The target is a DUF4440 domain-containing protein from Actinomycetes.

Target sequence: MLACDESFFGALLAADHDALGSILTHDFLIVDVMSGQVTGRDDLLAAVRSGELLFSEVAQYAGERSVRCRDRAAVVIGRTRMTMRFQGREATASSRYTHVYTRDGGRWRLMSAQRTPIAP

Starting nanobody, numbered sequentially along the chain: EVKLVESGGGLVQPGGSLRLSCAASGSLSHMLLVGWYRQTPGKQRDLVADIVTGFPPKYGDSVKGRFTISRDNTKNTVYLQMNSLKPEDTAVYYCYGVTFSGRGYWGQGTQVTVSS

Folding the sequences together gives this model.
Amino acid sequence: MLACDESFFGALLAADHDALGSILTHDFLIVDVMSGQVTGRDDLLAAVRSGELLFSEVAQYAGERSVRCRDRAAVVIGRTRMTMRFQGREATASSRYTHVYTRDGGRWRLMSAQRTPIAP
Amino acid sequence: EVKLVESGGGLVQPGGSLRLSCAASGSLSHMLLVGWYRQTPGKQRDLVADIVTGFPPKYGDSVKGRFTISRDNTKNTVYLQMNSLKPEDTAVYYCYGVTFSGRGYWGQGTQVTVSS
Repeated sequence: MLACDESFFGALLAADHDALGSILTHDFLIVDVMSGQVTGRDDLLAAVRSGELLFSEVAQYAGERSVRCRDRAAVVIGRTRMTMRFQGREATASSRYTHVYTRDGGRWRLMSAQRTPIAP
Repeated sequence: EVKLVESGGGLVQPGGSLRLSCAASGSLSHMLLVGWYRQTPGKQRDLVADIVTGFPPKYGDSVKGRFTISRDNTKNTVYLQMNSLKPEDTAVYYCYGVTFSGRGYWGQGTQVTVSS
């Protein structure tokens, strides 16, 4: 389960849309708390494939990660520092995230994600 | 295919306010970027403001502090609130969007005229 969470961040950093697609559920949603924008699986994959969104830095804080499991569901709360790039713009943010995983066919897949910025 | 339609343009006195709306025919949730450009005759379109998912809003230097961009996905609409309008804000204002796949769409434009 934690390996899946690490693979998700690794796929973003590597811009590996195939790996990312294998991690996400078909109904995956990510919520942007700053704008309230809800982004689905296919749109996130399209942005990675097209190069519209790139991640130039992803730092994970293993000592600040918690996992709670219930049968076929798992919730990961963790902390990252990430740098995103879009058309020459760059934004770096520290965030606390919640990732909700479901287990299907013996594999953990990411169903929902949300991030809350951490003030400096 | 997405169609963008602007409304809310018109004539306003200096110091006045105006709110532009941009209605999308498709779901705005599929847009990575939504924004506004403006153009005076004989010049290229200039960025007024945009919102990119995951980034803070961006504003052109001449409109910072006076204009506010917002998006309301439930109403499928992008707004531009324009306060403290000046004659130099006179232009055709265009709505613009980019999908997560990088495909761009332009609206037809709406005229804003700031004149006494």

Every structure and binding effect here is a computed prediction, and none has been measured.

## Trial 1: positions 53 and 102

What happens if the binder's Thr53 (CDR2) changes to Asn and Gly102 (CDR3) to Tyr?

Result: The pair is predicted to be very damaging. Thr53 rests against target Asp32 and Gln37, and Gly102 grazes target Glu52, but the variant has no reliable pose to compare. The starting design remains the parent sequence, meaning the best so far.

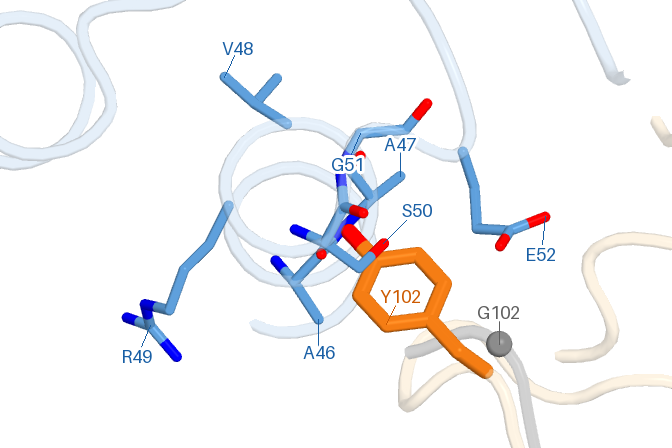
Gly102 to Tyr, laid onto the parent's pose near target Ser50 and Glu52, with the old side chain gray, the new one orange and target residues blue. Dashes in these pictures mark polar contacts in a single prediction; a bond that most other predictions lack is treated as absent in the text.

## Trial 2: position 53

What does Thr53 to Asn do alone?

Result: It is predicted to be very harmful. Asn gains a hydrogen bond to target Thr39 but gives up the packing on target Asp32 and Gln37. Threonine's branched shape may suit this strand surface better.

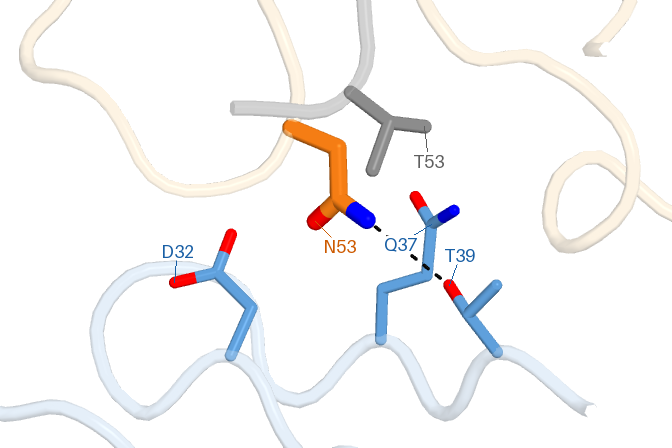
Thr53 to Asn, with target Asp32, Gln37 and Thr39.

## Trial 3: positions 33 and 54

How do Leu33 to Arg (CDR1) and Gly54 to Asn (CDR2) fare?

Result: Together they are predicted to be severely damaging. Leu33 lies against target Phe86, and Gly54's backbone hydrogen-bonds to target Asp32. The variant cannot be placed with confidence, so neither change can be singled out.

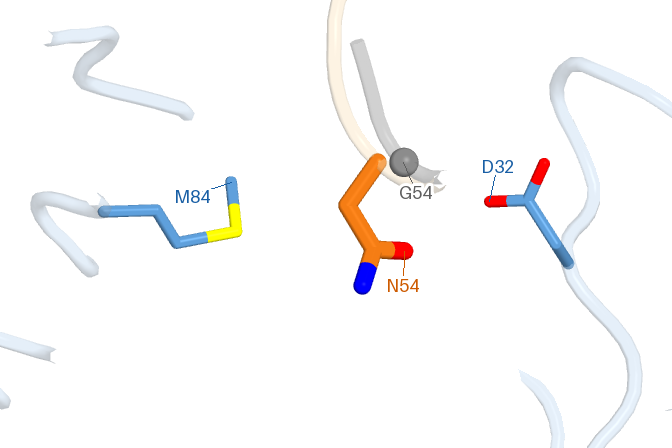
Gly54 to Asn, with target Asp32 and Met84.

## Trial 4: positions 30 and 100

What about His30 to Leu (CDR1) with Phe100 to Tyr (CDR3)?

Result: This combination is predicted to be highly harmful. Both original residues touch Asp43 on a target helix, His30 with a hydrogen bond that leucine's side chain cannot make. That loss may contribute, but no dependable pose emerges to show it.

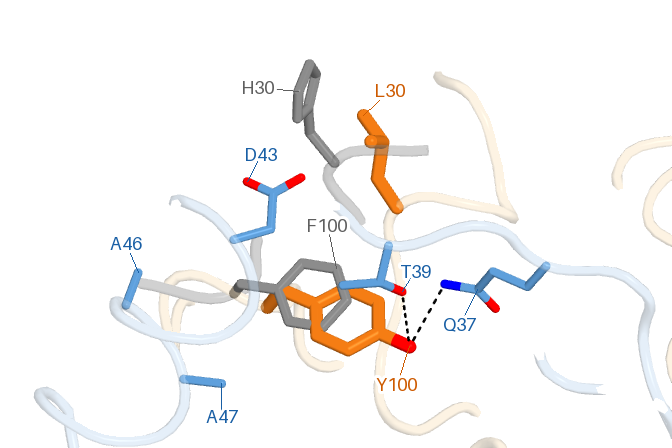
His30 to Leu and Phe100 to Tyr, with target Thr39, Asp43 and Ala47.

## Trial 5: position 33

What follows from Leu33 to Met?

Result: The change is predicted to be advantageous, and it joins the parent sequence. Both side chains pack on target Phe86, so the contacts do not explain the gain. Flexible methionine may fit the ring more closely.

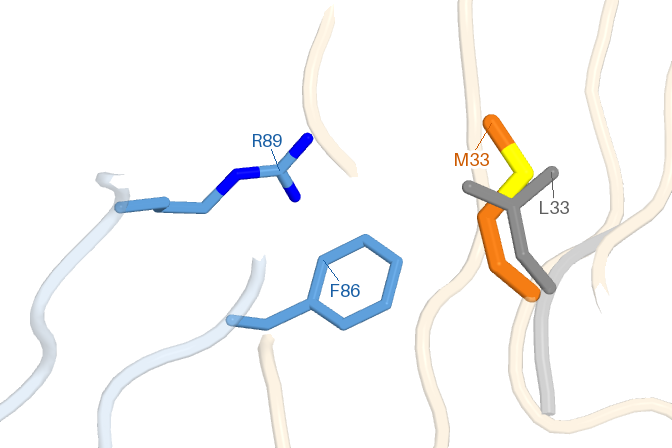
Leu33 to Met, with target Phe86 and Arg89.

## Trial 6: positions 31 and 54

What if Met31 (CDR1) and Gly54 both change to Phe?

Result: The pair is predicted to be helpful, and both changes are carried forward. Position 31 only brushes target Gln37, before and after. Gly54 just grazes target Asp32 and Met84 in this parent, whereas Phe54 packs on target Ile30, Asp32 and Leu53, and its backbone hydrogen-bonds to target Asp32 and Arg115. The ring plausibly covers nonpolar surface that glycine leaves bare, though the two changes share the credit.

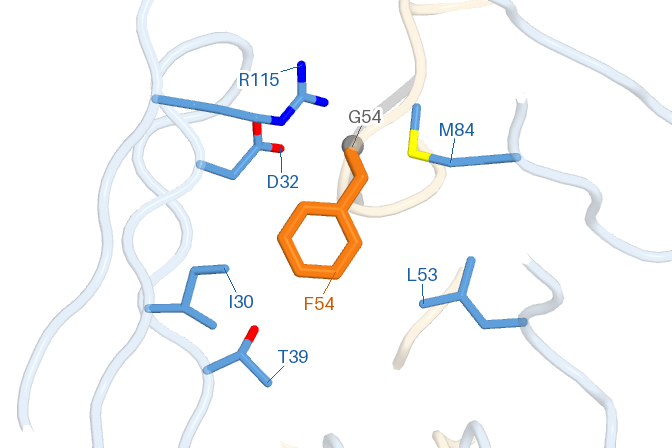
Gly54 to Phe, with target Ile30, Asp32, Leu53 and Arg115.

## Trial 7: position 55

How does Phe55 to Thr, in CDR2, fare?

Result: It is predicted to be harmful, and Phe55 stays. The ring spreads across the target strands at Met84, Arg85, Phe86, Arg89, Glu90 and Ala91. Threonine keeps only target Met84 and Ala91, apparently too small to cover the patch.

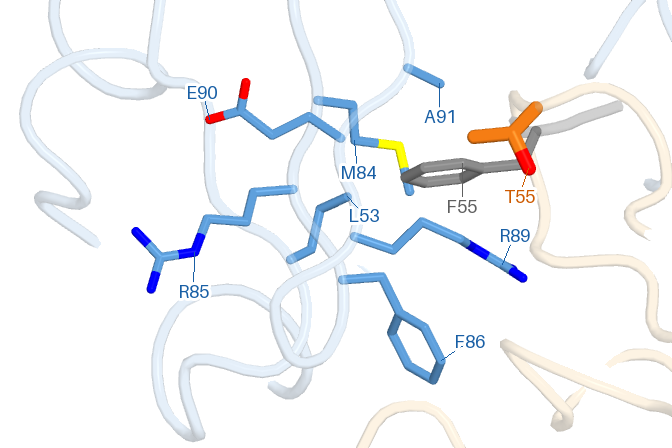
Phe55 to Thr, with target Met84, Phe86, Arg89 and Ala91.

## Trial 8: position 52

What does Val52 to Leu do in CDR2?

Result: This small addition is predicted to be very damaging. Leucine keeps valine's contact with target Phe86 and adds target Met84, but seems to crowd its neighbors. Binder Phe54 loses target Leu53, and binder Phe55 shifts from target Arg85 and Phe86 toward Thr92 and Ala93.

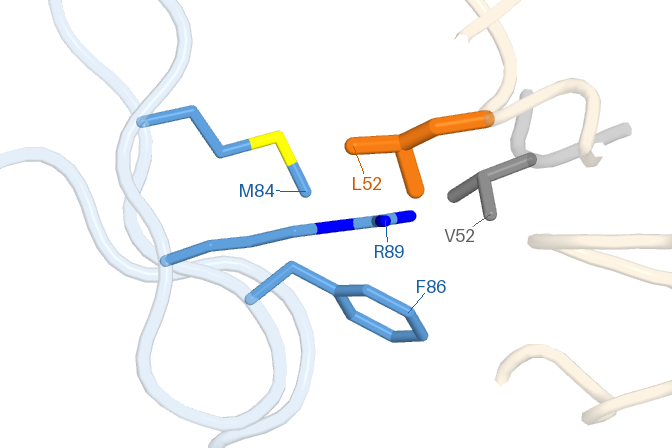
Val52 to Leu, with target Met84, Phe86 and Arg89.

## Trial 9: position 55

What comes of Phe55 to Asp?

Result: The change is predicted to be severely harmful. The binder adopts a different pose, in which Asp55 has no lasting target contact. A short, charged side chain is probably a poor substitute for broad ring packing, even with target Arg85 and Arg89 in the patch.

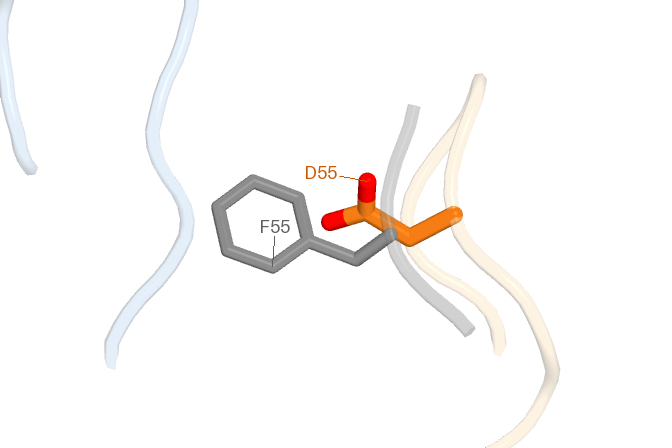
Phe55 to Asp, with the parent laid onto the variant's pose and no target residue close enough to draw.

## Trial 10: positions 31 and 55

And Phe31 to Asn with Phe55 to Glu?

Result: These are predicted to be highly damaging together. The pose changes, and neither new residue holds a target contact. Phe31 has little contact to lose, so replacing the Phe55 ring with another acid is the likelier cause.

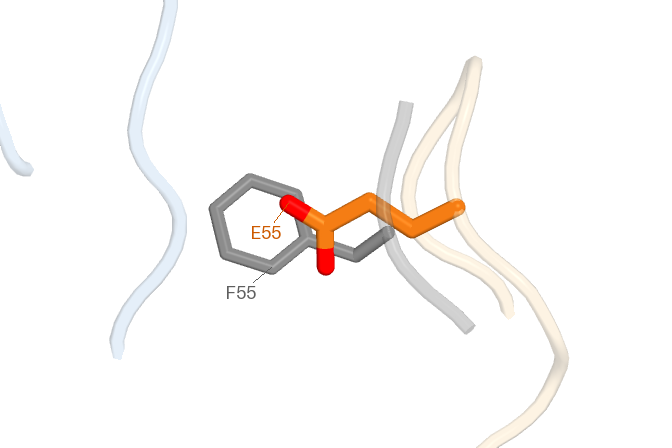
Phe55 to Glu, with the parent laid onto the variant's pose and no target residue close enough to draw.

## Trial 11: positions 32 and 102

What happens with Leu32 to His (CDR1) and Gly102 to Tyr?

Result: The combination is predicted to be harmful. His32 keeps target Phe86 but trades target Glu52 for Leu53. Tyr102 packs on target Ser50, Glu52 and Phe86, far beyond glycine's reach, while binder Phe100 loses its backbone hydrogen bond to target Ser50. The added packing may not repay these disturbances.

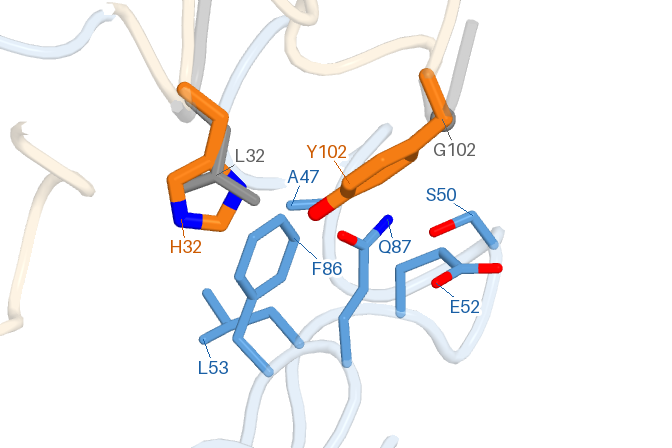
Leu32 to His and Gly102 to Tyr, with target Ser50, Glu52, Leu53 and Phe86.

## Trial 12: positions 54 and 101

How do Phe54 to Tyr and Ser101 to Thr (CDR3) fare?

Result: Though conservative, the pair is predicted to be very damaging. Tyr54 picks up target Met84 but loses target Ile30 and the backbone hydrogen bond to target Arg115. Position 101 skims the same target residues as before, so the likelier cause is a hydroxyl that fits poorly where the ring sits.

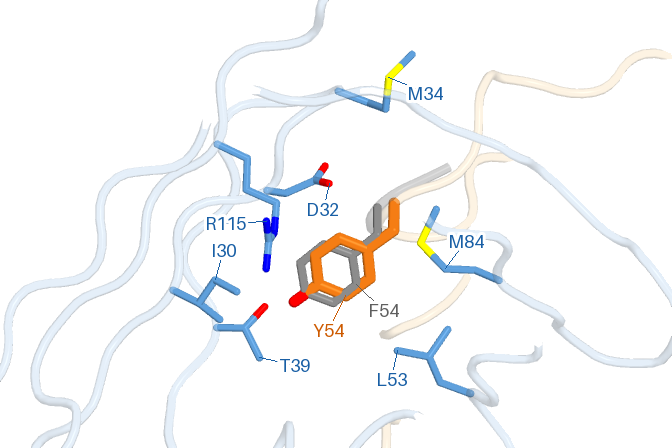
Phe54 to Tyr, with target Ile30, Asp32, Met84 and Arg115.

## Trial 13: position 100

What does Phe100 to Trp do?

Result: The larger ring is predicted to be harmful. It keeps the packing on target Thr39, Asp43 and Ala47, and the backbone hydrogen bonds to target Ala47 and Ser50. However, binder His30 stops packing on target Asp43, perhaps nudged aside, while binder Asn73 gains a hydrogen bond to the backbone of target Gly36.

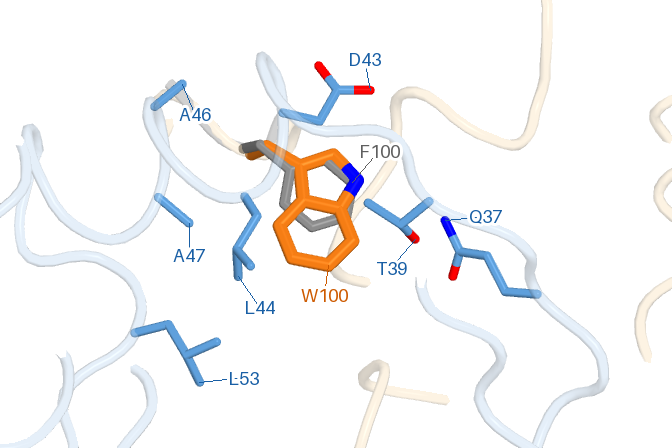
Phe100 to Trp, with target Thr39, Asp43 and Ala47.

## Trial 14: positions 53 and 54

What about Thr53 to Ile with Phe54 to Asn?

Result: The two are predicted to be damaging. Ile53 keeps target Gln37 and adds target Asp32. Asn54 hydrogen-bonds to target Asp32 and Arg115 and touches target Met84, but leaves target Ile30 and Leu53. That lost nonpolar packing may outweigh the gains.

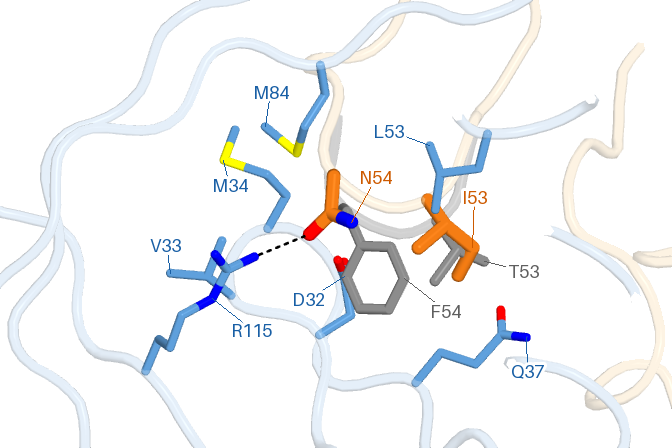
Thr53 to Ile and Phe54 to Asn, with target Asp32, Gln37, Leu53 and Arg115.

## Trial 15: position 98

What follows from Val98 to Leu in CDR3?

Result: It is predicted to be tolerated, with no clear gain, so Val98 stays. Valine skims target Glu52, Phe86 and Gln87. Leucine packs on target Phe86, but that extra contact seems to add little.

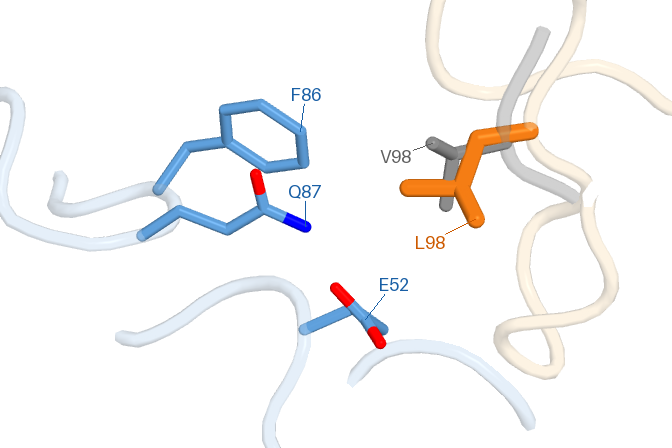
Val98 to Leu, with target Glu52, Phe86 and Gln87.

## Trial 16: positions 54 and 103

What if Phe54 changes to Gly and Arg103 (CDR3) to Asn?

Result: This pair is predicted to be harmful. Gly54 retains only the backbone hydrogen bond to target Asp32, losing the ring's packing and the bond to target Arg115. Position 103 has no stable target contact either way, which suggests the missing ring is responsible.

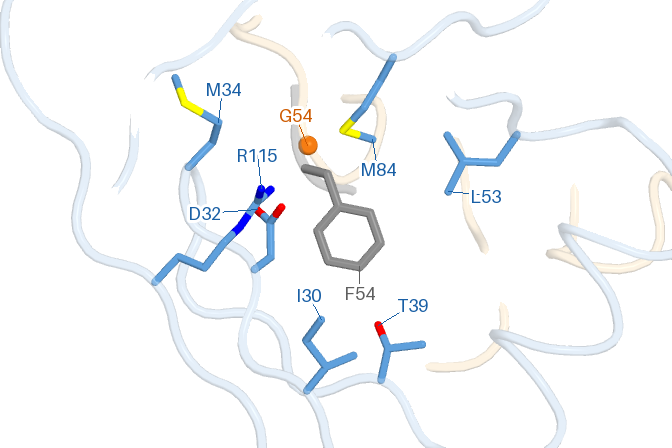
Phe54 to Gly, with target Ile30, Asp32, Leu53 and Arg115.

## Trial 17: positions 32 and 101

How do Leu32 to Asp and Ser101 to Ala fare?

Result: Together they are predicted to be severely damaging. Leu32 packs on target Glu52 and Phe86, while Ser101 only grazes target Ala46, Ser50 and Glu52. The variant's pose is too uncertain to reveal new contacts.

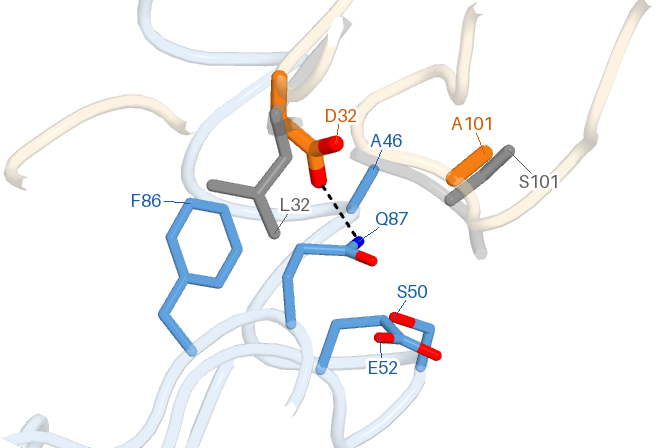
Leu32 to Asp and Ser101 to Ala, with target Ser50, Glu52 and Phe86.

## Trial 18: position 29

What does Ser29 to Lys do in CDR1?

Result: The change is predicted to be harmless but no improvement, and Ser29 stays. Both residues hydrogen-bond to target Gln37 through the backbone, which probably explains why the side chain matters little.

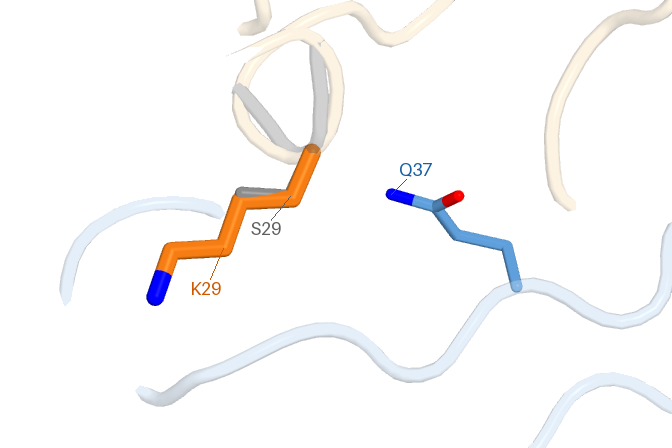
Ser29 to Lys, with target Gln37.

## Trial 19: position 32

What does Leu32 to Asp do alone?

Result: It is predicted to be very harmful by itself, again leaving no trustworthy pose. In leucine's place, a carboxylate would sit against the nonpolar ring of target Phe86 and near the like charge of target Glu52, both plausibly unfavorable.

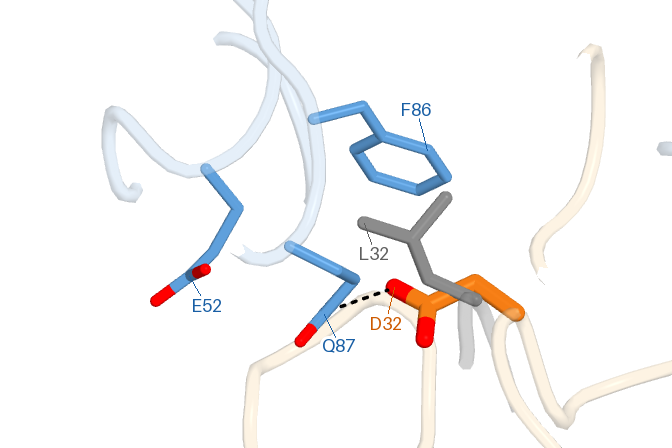
Leu32 to Asp, with target Glu52, Phe86 and Gln87.

## What the target wants

The best design comes from trial 6 and carries Met31 to Phe, Leu33 to Met and Gly54 to Phe. It is predicted to be far better than the start, with a confidently modelled interface.

Final sequence: EVKLVESGGGLVQPGGSLRLSCAASGSLSHFLMVGWYRQTPGKQRDLVADIVTFFPPKYGDSVKGRFTISRDNTKNTVYLQMNSLKPEDTAVYYCYGVTFSGRGYWGQGTQVTVSS

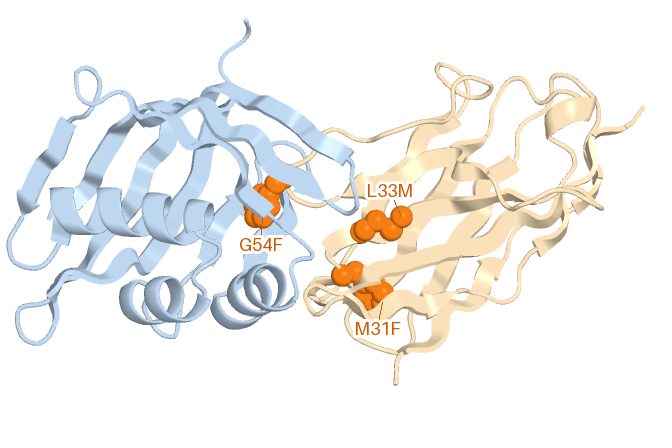
The final complex, with the target pale blue, the binder pale orange and side chains that differ from the start as orange spheres.

The predictions favor well-fitted nonpolar side chains around target Phe86: binder Leu32, Met33, a compact Val52 and a broad Phe55. They also favor Phe54 against target Ile30 and Leu53, Thr53 against target Gln37, and Phe100 against the target helix at Asp43 and Ala47.

Polar contacts complete the modelled interface. Binder His30 hydrogen-bonds to target Asp43, and binder Asp50 forms a salt bridge with target Arg89, though neither is changed alone. Binder positions 29 and 98 allow some variation.

The predictions argue against acids at binder positions 32 and 55, Asn at 53, a small residue at 55, and extra bulk at 52 or 100. Every variant that replaces Phe54 also fares worse, though always alongside a second change. Added contacts appear to help only when neighboring residues keep their hold on the target.